Mutations of a minibinder against a Nudix hydrolase domain-containing protein from Bacilli

Target sequence: MFEKFDLLKHFGVYGVAIDNEKLLVIEKNSGPYQNRYDLPGGSQEVGESMVDTLEREVLEETGFTVLASTNNRLYSAWIYENDRRVVGHHIFNLFDVKLNSVAKKLPQIVADGKNDSDRAVWKSIKNLSVENSSPLVLKVIAEINNYPHVDKAEIYRDWKVNYGSKNYPKPLV

Starting binder, 63 residues: QDNQPLTNWQKIVAVQIVFQQIEDDDAQDEAIEIIMAGEITFSEAVEMFRENGVEDEFISELN

A model of the two together, with the target as the first chain:
């Protein structure tokens, strides 16, 4: 039980696309996973099925159209931010996705979108680690590597948010 | 089905129902814990949702 921690809950739907040992990832710009690679996806809007959400989020965040989705599976992670006395329970529903290869030329989704498709990148799986990736990406790595107990919730007991260079403390006058 | 633990698909749908239909934060926490533990049966899940005021229309998504 989370004595003296605020519990935050999140449920989301995410796409897993692998091509030539690269994983389609997005760069997060906010939240506990900021400045880390994450999976494209997010929370359902009112009236959406999970597949509706998957298709919308993948298109918005990467510019790719989902042609098919399979292998629906549910995982979770516990993310302790000790400095804020917050624990996140991130429940994430993964789909393996097949993408439209024409959309790999990335349409111009610029300026006014909530997400910028230029933040999506095909990242070599061997270069993904806890230092640069979200728990969701790490779970995909665990699946690929056939780690034992991949179905168990991961507990990140001292999660350090990557605030990046733009979060440098401002000098006093 | 009634006396069987939820399938993986049913767990996913059940978590979706919690987030969409149960507003009370403590009730959400309890429901998620029970569902994710993996021992709740189909009939127990239906009862839990009814006790939390979820309409049968949404509960039927477990089928």
């Amino acid at each position: 039980m989370f004595e003296k921690f605020d519990l935050l809950k999140h449920f989301g739907v995410y796409g897993v696309a692998i091509d030539n040992e690269k994983l389609l990832v997005i760069e997060k710009n906010s939240g506990p996973y900021q400045n880390r690679y994450d999976l494209p996806g997010g929370s359902q809007e009112v009236g959406e099925s999970m597949v509706d959400t998957l298709e919308r989020e993948v298109l918005e965040e990467t510019g790719f159209t989902v042609l098919a989705s399979t292998n629906n599976r549910l995982y979770s992670a516990w993310i302790y931010e000790n400095d804020r006395r917050v624990v996140g329970h991130h429940i994430f529903n993964l789909f393996d996705v097949k993408l439209n290869s024409v959309a790999k030329k990335l349409p111009q989704i610029v300026a006014d979108g909530k997400n910028d498709s230029d933040r999506a990148v095909w990242k070599s799986i061997k270069n993904l680690s806890v230092e640069n990736s979200s728990p969701l990406v790490l779970k995909v790595i665990a699946e690929i590597n056939n780690y034992p107990h991949v179905d168990k919730a991961e507990i990140y007991r001292d999660w350090k948010v990557n605030y990046g260079s733009k979060n440098y403390p401002k000098p006093l006058v | 089905q009634d006396n069987q633990p939820l399938t993986n698909w049913q767990k996913i749908v059940a978590v979706q129902i919690v987030f969409q239909q149960i507003e009370d934060d403590d009730a959400q926490d309890e429901a998620i814990e029970i569902i994710m533990a993996g021992e709740i049966t189909f009939s127990e899940a239906v009862e839990m949702f009814r006790e939390n005021g979820v309409e049968d229309e949404f509960i039927s998504e477990l089928n």

The site centers on a largely hydrophobic sheet surface formed by target Phe11, Leu74, Tyr75 and Ile91, joined by helical Met50 and Val51. Target Lys9, Gln44 and Asn72 offer polar partners. The binder meets this surface with helices 1 and 2. All effects described here, whether positive, negative or neutral, are computed rather than measured, as are the structures. Each variant is made from and compared with the template, the best design so far. Residues belong to the binder unless assigned to the target.

(1) Serine in place of Asp29 and isoleucine in place of Met36, both on helix 2, have a negative predicted effect. Position 29 exchanges a salt bridge with target Lys9 for contacts with target Trp78 and His89. Ile36 adds target Tyr75 to its Leu74 contact, but helix 1 loses some packing, which may outweigh these gains.

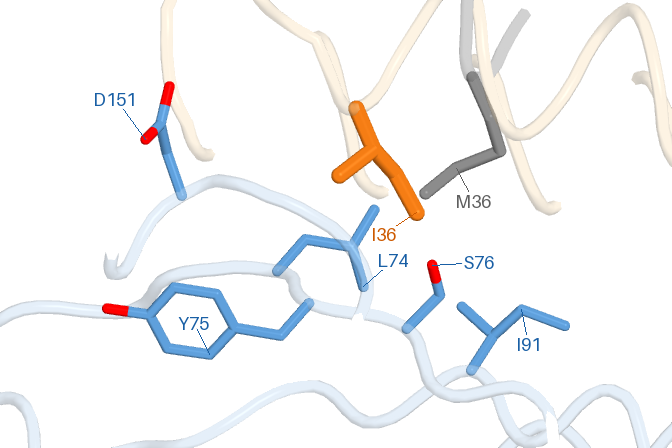
Isoleucine (orange) in place of Met36 (gray), with target residues in blue, including Leu74, Tyr75 and Ile91. Here and below, any dashes link polar atoms that lie close in one sampled model; the discussion ignores those that don't recur across predictions.

(2) With glycine in place of Ile12 on helix 1, the predicted effect is positive. Isoleucine rests against target Met50, Asn72, Arg73, Leu74 and Asn93, whereas glycine only grazes the surface. However, Asn8 gains a backbone hydrogen bond to target Asn72, and Trp9 reaches target Met50 and Val51. Removing the side chain probably lets the helix settle more favorably. This variant becomes the template.

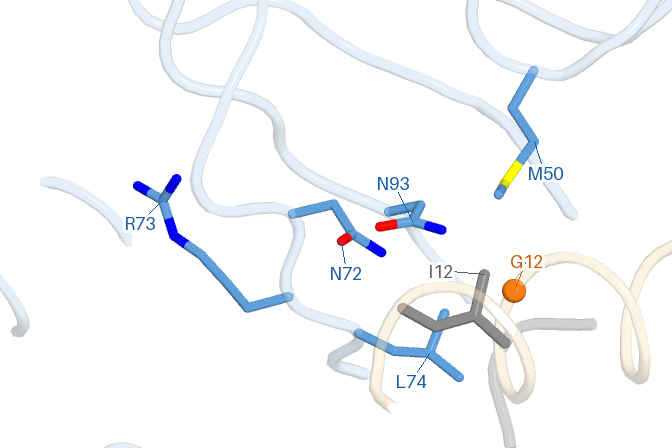
Glycine in place of Ile12, with target Met50, Asn72, Leu74 and Asn93.

(3) Tyrosine in place of Gly12 has a strongly negative predicted effect. The binder cannot be placed reliably, so there are no new contacts to interpret. A large ring may not fit where glycine lies close to target Phe11 and Met50.

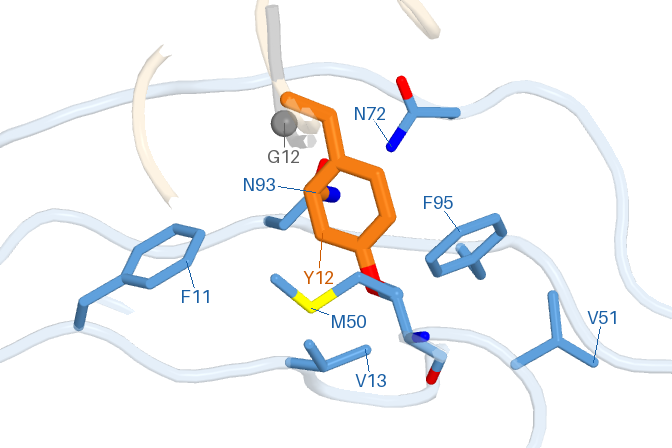
Tyrosine in place of Gly12, with target Phe11, Met50 and Asn93.

(4) For tyrosine in place of Asn8 on helix 1 and glutamine in place of Asp29, the predicted effect is neutral. Tyr8 trades hydrogen bonding to target Asn72 for broader packing that takes in target Arg73 and Leu74. Gln29 loses the salt bridge but lies against target Leu7 and Lys9 and hydrogen-bonds to target His89. Gains and losses appear to balance, and the template is retained.

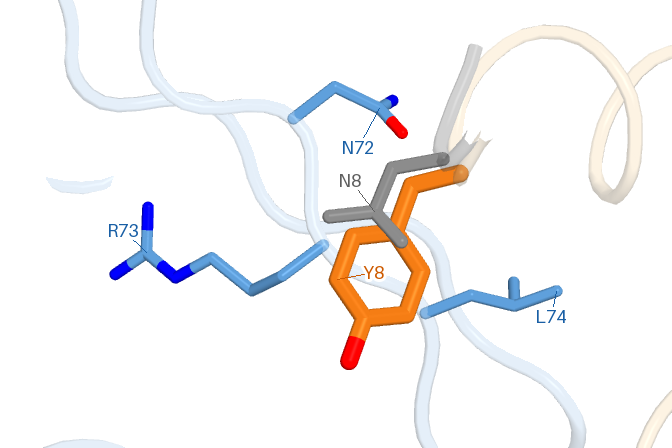
Tyrosine in place of Asn8, with target Asn72, Arg73 and Leu74.

(5) Aspartate in place of Phe19 on helix 1 and histidine in place of Gln28 on helix 2 give a negative predicted effect. The phenyl ring spans target Lys9, His10, Phe11 and Ile91, of which aspartate reaches only Phe11. His28 preserves the hydrogen bond to target Lys9, so the lost aromatic packing is the likelier cause.

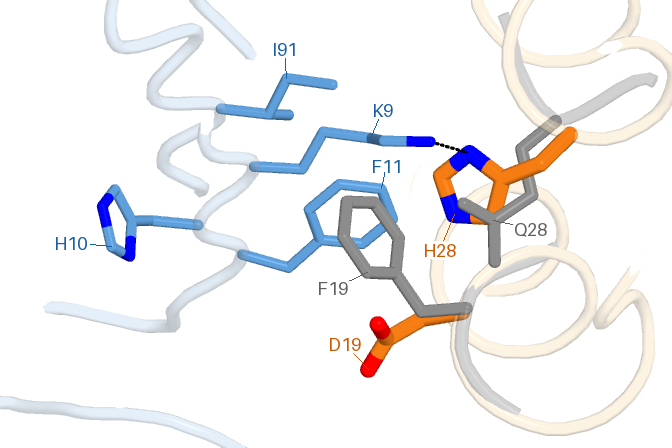
Aspartate in place of Phe19 and histidine in place of Gln28, with target Lys9, His10, Phe11 and Ile91.

(6) With tyrosine in place of Val13 on helix 1 and glutamate in place of Asp25 on helix 2, the predicted effect is strongly negative. Tyr13 engages target Met50, which valine scarcely reaches, while Trp9 loses target Met50 and Val51. Glu25 keeps the charge but not the salt bridge with target Lys9. Either mutation could be responsible.

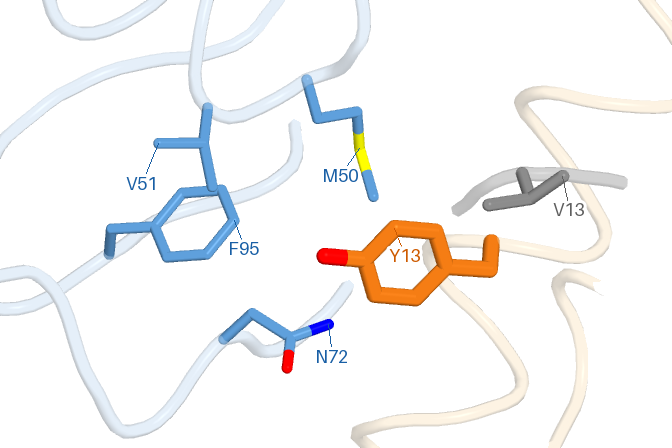
Tyrosine in place of Val13, with target Met50, Val51 and Phe95.

(7) Tyrosine in place of Ile32 on helix 2 produces a large negative predicted effect. The ring keeps the contact with target Ile91 and adds target His89, but Phe19, Gln28 and Met36 each lose packing. The extra bulk seems to disturb the fit of its neighbors.

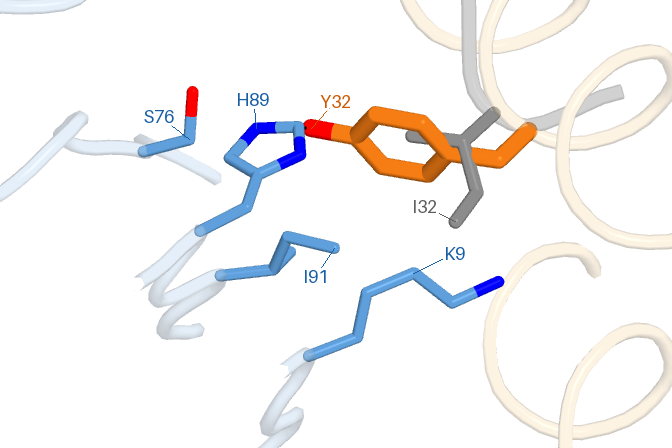
Tyrosine in place of Ile32, with target Lys9, His89 and Ile91.

(8) Arginine in place of Lys11 on helix 1 and serine in place of Asp29 have a positive predicted effect. Arg11 lies against target Leu74, which lysine only brushes, and Ser29 replaces the salt bridge to target Lys9 with a hydrogen bond. Added packing with a preserved polar link may explain the gain, although neither mutation is isolated. Both enter the template.

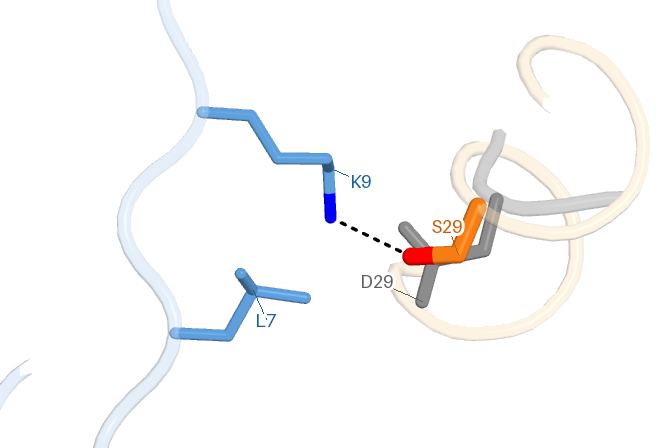
Serine in place of Asp29, with target Leu7 and Lys9.

(9) For alanine in place of Asn8 and tyrosine in place of Val13, the predicted effect is strongly negative. Ala8 loses the hydrogen bonds to target Asn72, Tyr13 again meets target Met50, and Arg11 parts from target Leu74. Tyr13 is shared with variant 6, which casts suspicion on it without proving it the cause.

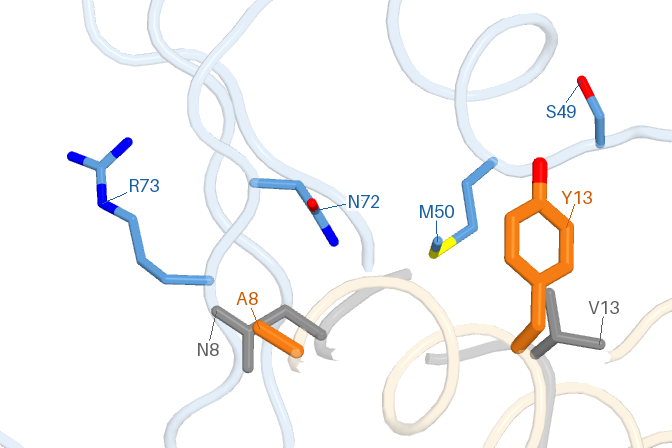
Alanine in place of Asn8 and tyrosine in place of Val13, with target Met50 and Asn72.

(10) Histidine in place of Met36 has a strongly negative predicted effect. Methionine covers target Leu74, Tyr75 and Ile91, whereas histidine keeps only Tyr75 of these and hydrogen-bonds to target Ser76. The new polar contact apparently cannot replace a flexible, nonpolar side chain on this patch.

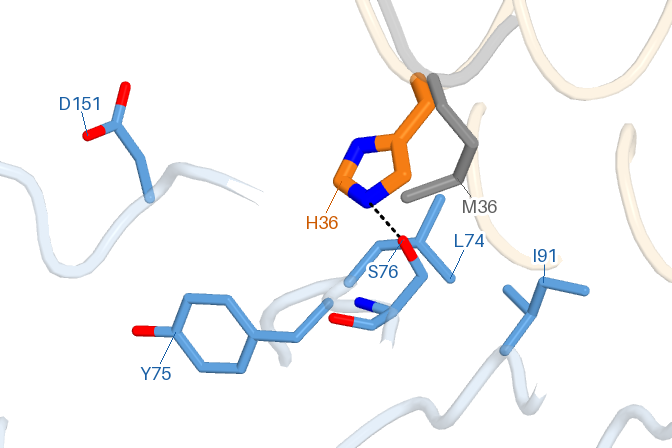
Histidine in place of Met36, with target Leu74, Tyr75, Ser76 and Ile91.

(11) Glutamine in place of Phe19, together with glutamate in place of Ser29, gives a large negative predicted effect. No dependable model of the complex emerges. Loss of the phenyl ring is a plausible cause, as in variant 5, but Glu29 may contribute.

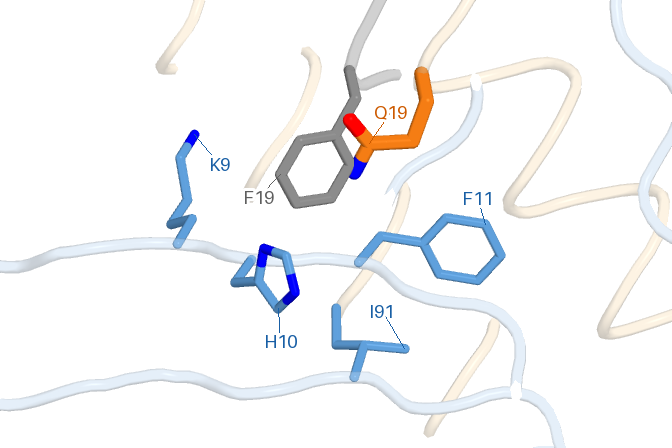
Glutamine in place of Phe19, with target Lys9, His10, Phe11 and Ile91.

(12) With phenylalanine in place of Gly12, the predicted effect is negative. Unlike glycine, the ring makes extensive contact, reaching target Phe11, Val13, Gln44, Met50 and Asn93. Yet the binder's Trp9, Val15 and Gln16 all lose packing, again suggesting that bulk here unseats the rest of helix 1.

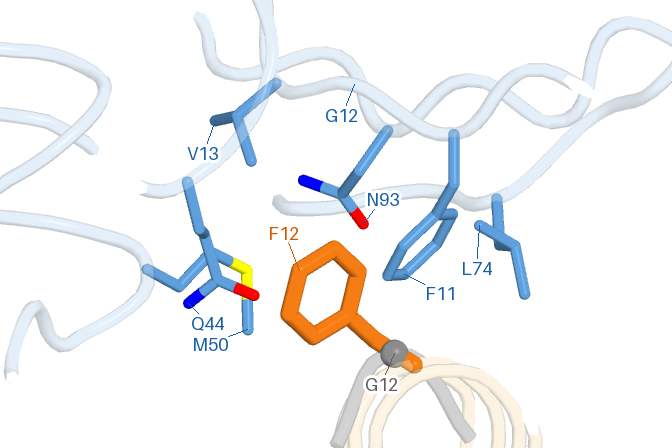
Phenylalanine in place of Gly12, with target Phe11, Gln44, Met50 and Asn93.

(13) Tyrosine in place of Gln16 on helix 1 and arginine in place of Met36 have a strongly negative predicted effect. Tyr16 still touches target Gln44 but loses the hydrogen bond. Arg36 gives up target Ile91 while hydrogen-bonding to target Ser76 and the backbone of target Asp151. Arg11, Val15 and Ser29 also lose contacts, so the new bonds may come at the expense of overall fit.

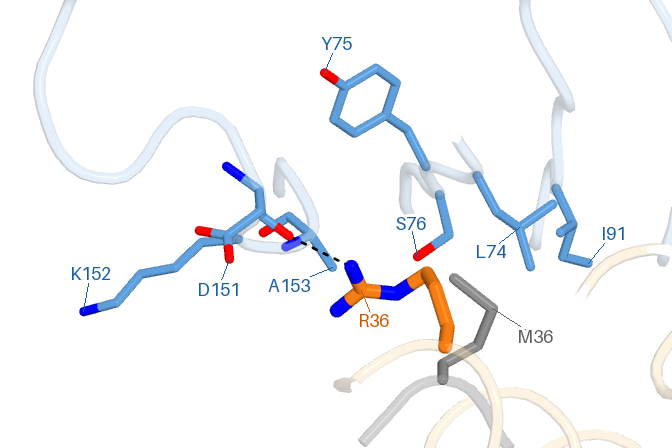
Arginine in place of Met36, with target Leu74, Tyr75, Ser76 and Asp151.

(14) For threonine in place of Asn8 and alanine in place of Ser29, the predicted effect is neutral. Thr8 rests on target Asn72 and Arg73 without asparagine's hydrogen bonds, and Ala29 drops the bond to target Lys9. These bonds appear dispensable here. The template is unchanged.

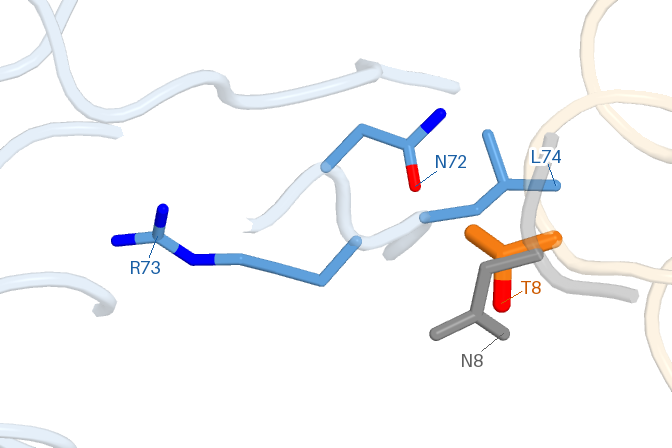
Threonine in place of Asn8, with target Asn72, Arg73 and Leu74.

(15) Isoleucine in place of Val13 and methionine in place of Val15, both on helix 1, give a positive predicted effect. Ile13 turns a marginal contact with target Met50 into packing, and Met15 reaches target Leu74 as well as Phe11 and Ile91. Although Gln28 and Met36 lose some packing, the modestly larger nonpolar side chains probably fill the interface better. The pair is carried into the template.

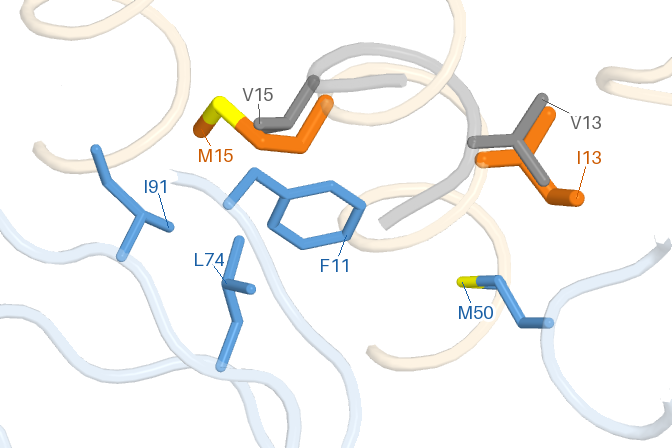
Isoleucine in place of Val13 and methionine in place of Val15, with target Phe11, Met50, Leu74 and Ile91.

(16) Arginine in place of Ser29 has a neutral predicted effect. Arg29 lies against target Leu7, and positions 25 and 29 lose hydrogen bonds to target Lys9. New packing of Gln28 and Ile32 against that lysine may compensate. The template keeps serine.

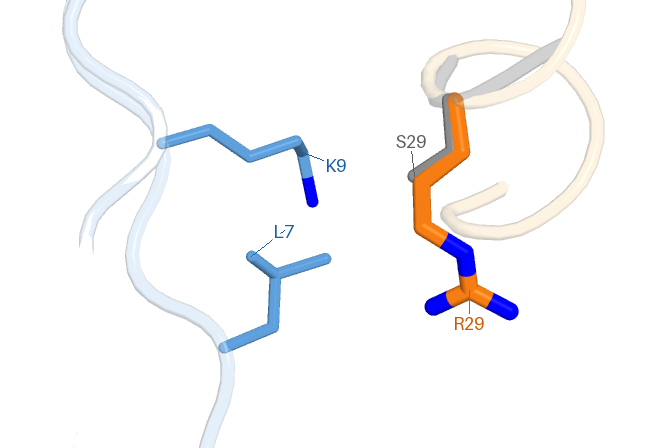
Arginine in place of Ser29, with target Leu7 and Lys9.

(17) With serine in place of Phe19 and tyrosine in place of Ile35 on helix 2, the predicted effect is strongly negative. The binder's position is too uncertain for contacts to explain this. Serine presumably cannot cover the surface that Phe19 does, although a ring at position 35, previously just within reach of target Leu74, could also interfere.

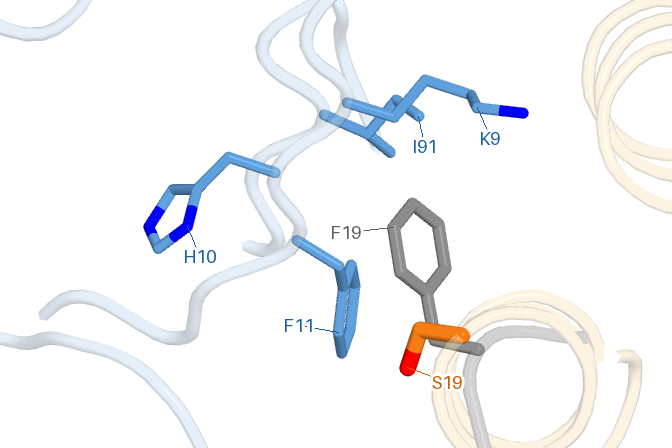
Serine in place of Phe19, with target Lys9, His10, Phe11 and Ile91.

The best design is variant 15, which carries Arg11, Gly12, Ile13, Met15 and Ser29. Relative to the starting binder, their combined predicted effect is strongly positive.

Final binder: QDNQPLTNWQRGIAMQIVFQQIEDDDAQSEAIEIIMAGEITFSEAVEMFRENGVEDEFISELN

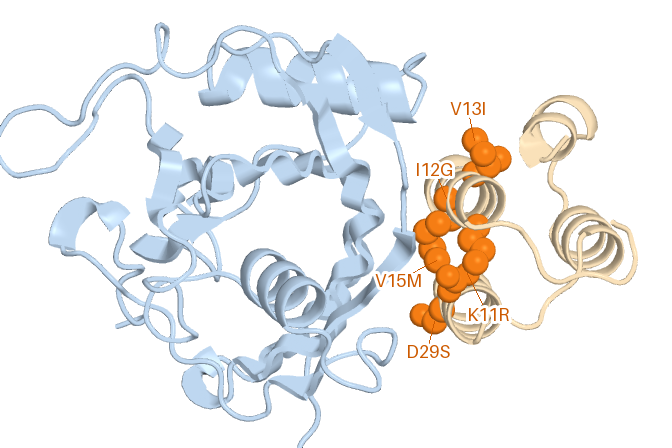
The final complex, with the target pale blue, the binder pale orange and side chains that differ from the start as orange spheres.

The predictions favor a closely seated helix 1 with glycine at position 12, where isoleucine, phenylalanine and tyrosine all fare worse. Nonpolar side chains carry the interface around it: Trp9 and Ile13 on target Met50, and Met15 and aromatic Phe19 on target Phe11 and Ile91. On helix 2, aliphatic Ile32 and flexible Met36 cover target Ile91, Leu74 and Tyr75 between them.

The favored design also keeps Gln16 and Gln20 as hydrogen-bonding partners for target Gln44, and Asp25 and Gln28 for target Lys9. Positions 8 and 29 accept several side chains, while the separate value of Arg11 is uncertain. The predictions argue against bulk at position 12, tyrosine at 32 and histidine at 36. From paired mutations only, they also discourage tyrosine at 13, polar replacements for Phe19, and isoleucine or arginine at 36. Extra contacts at a single position are a poor guide when the neighboring packing suffers.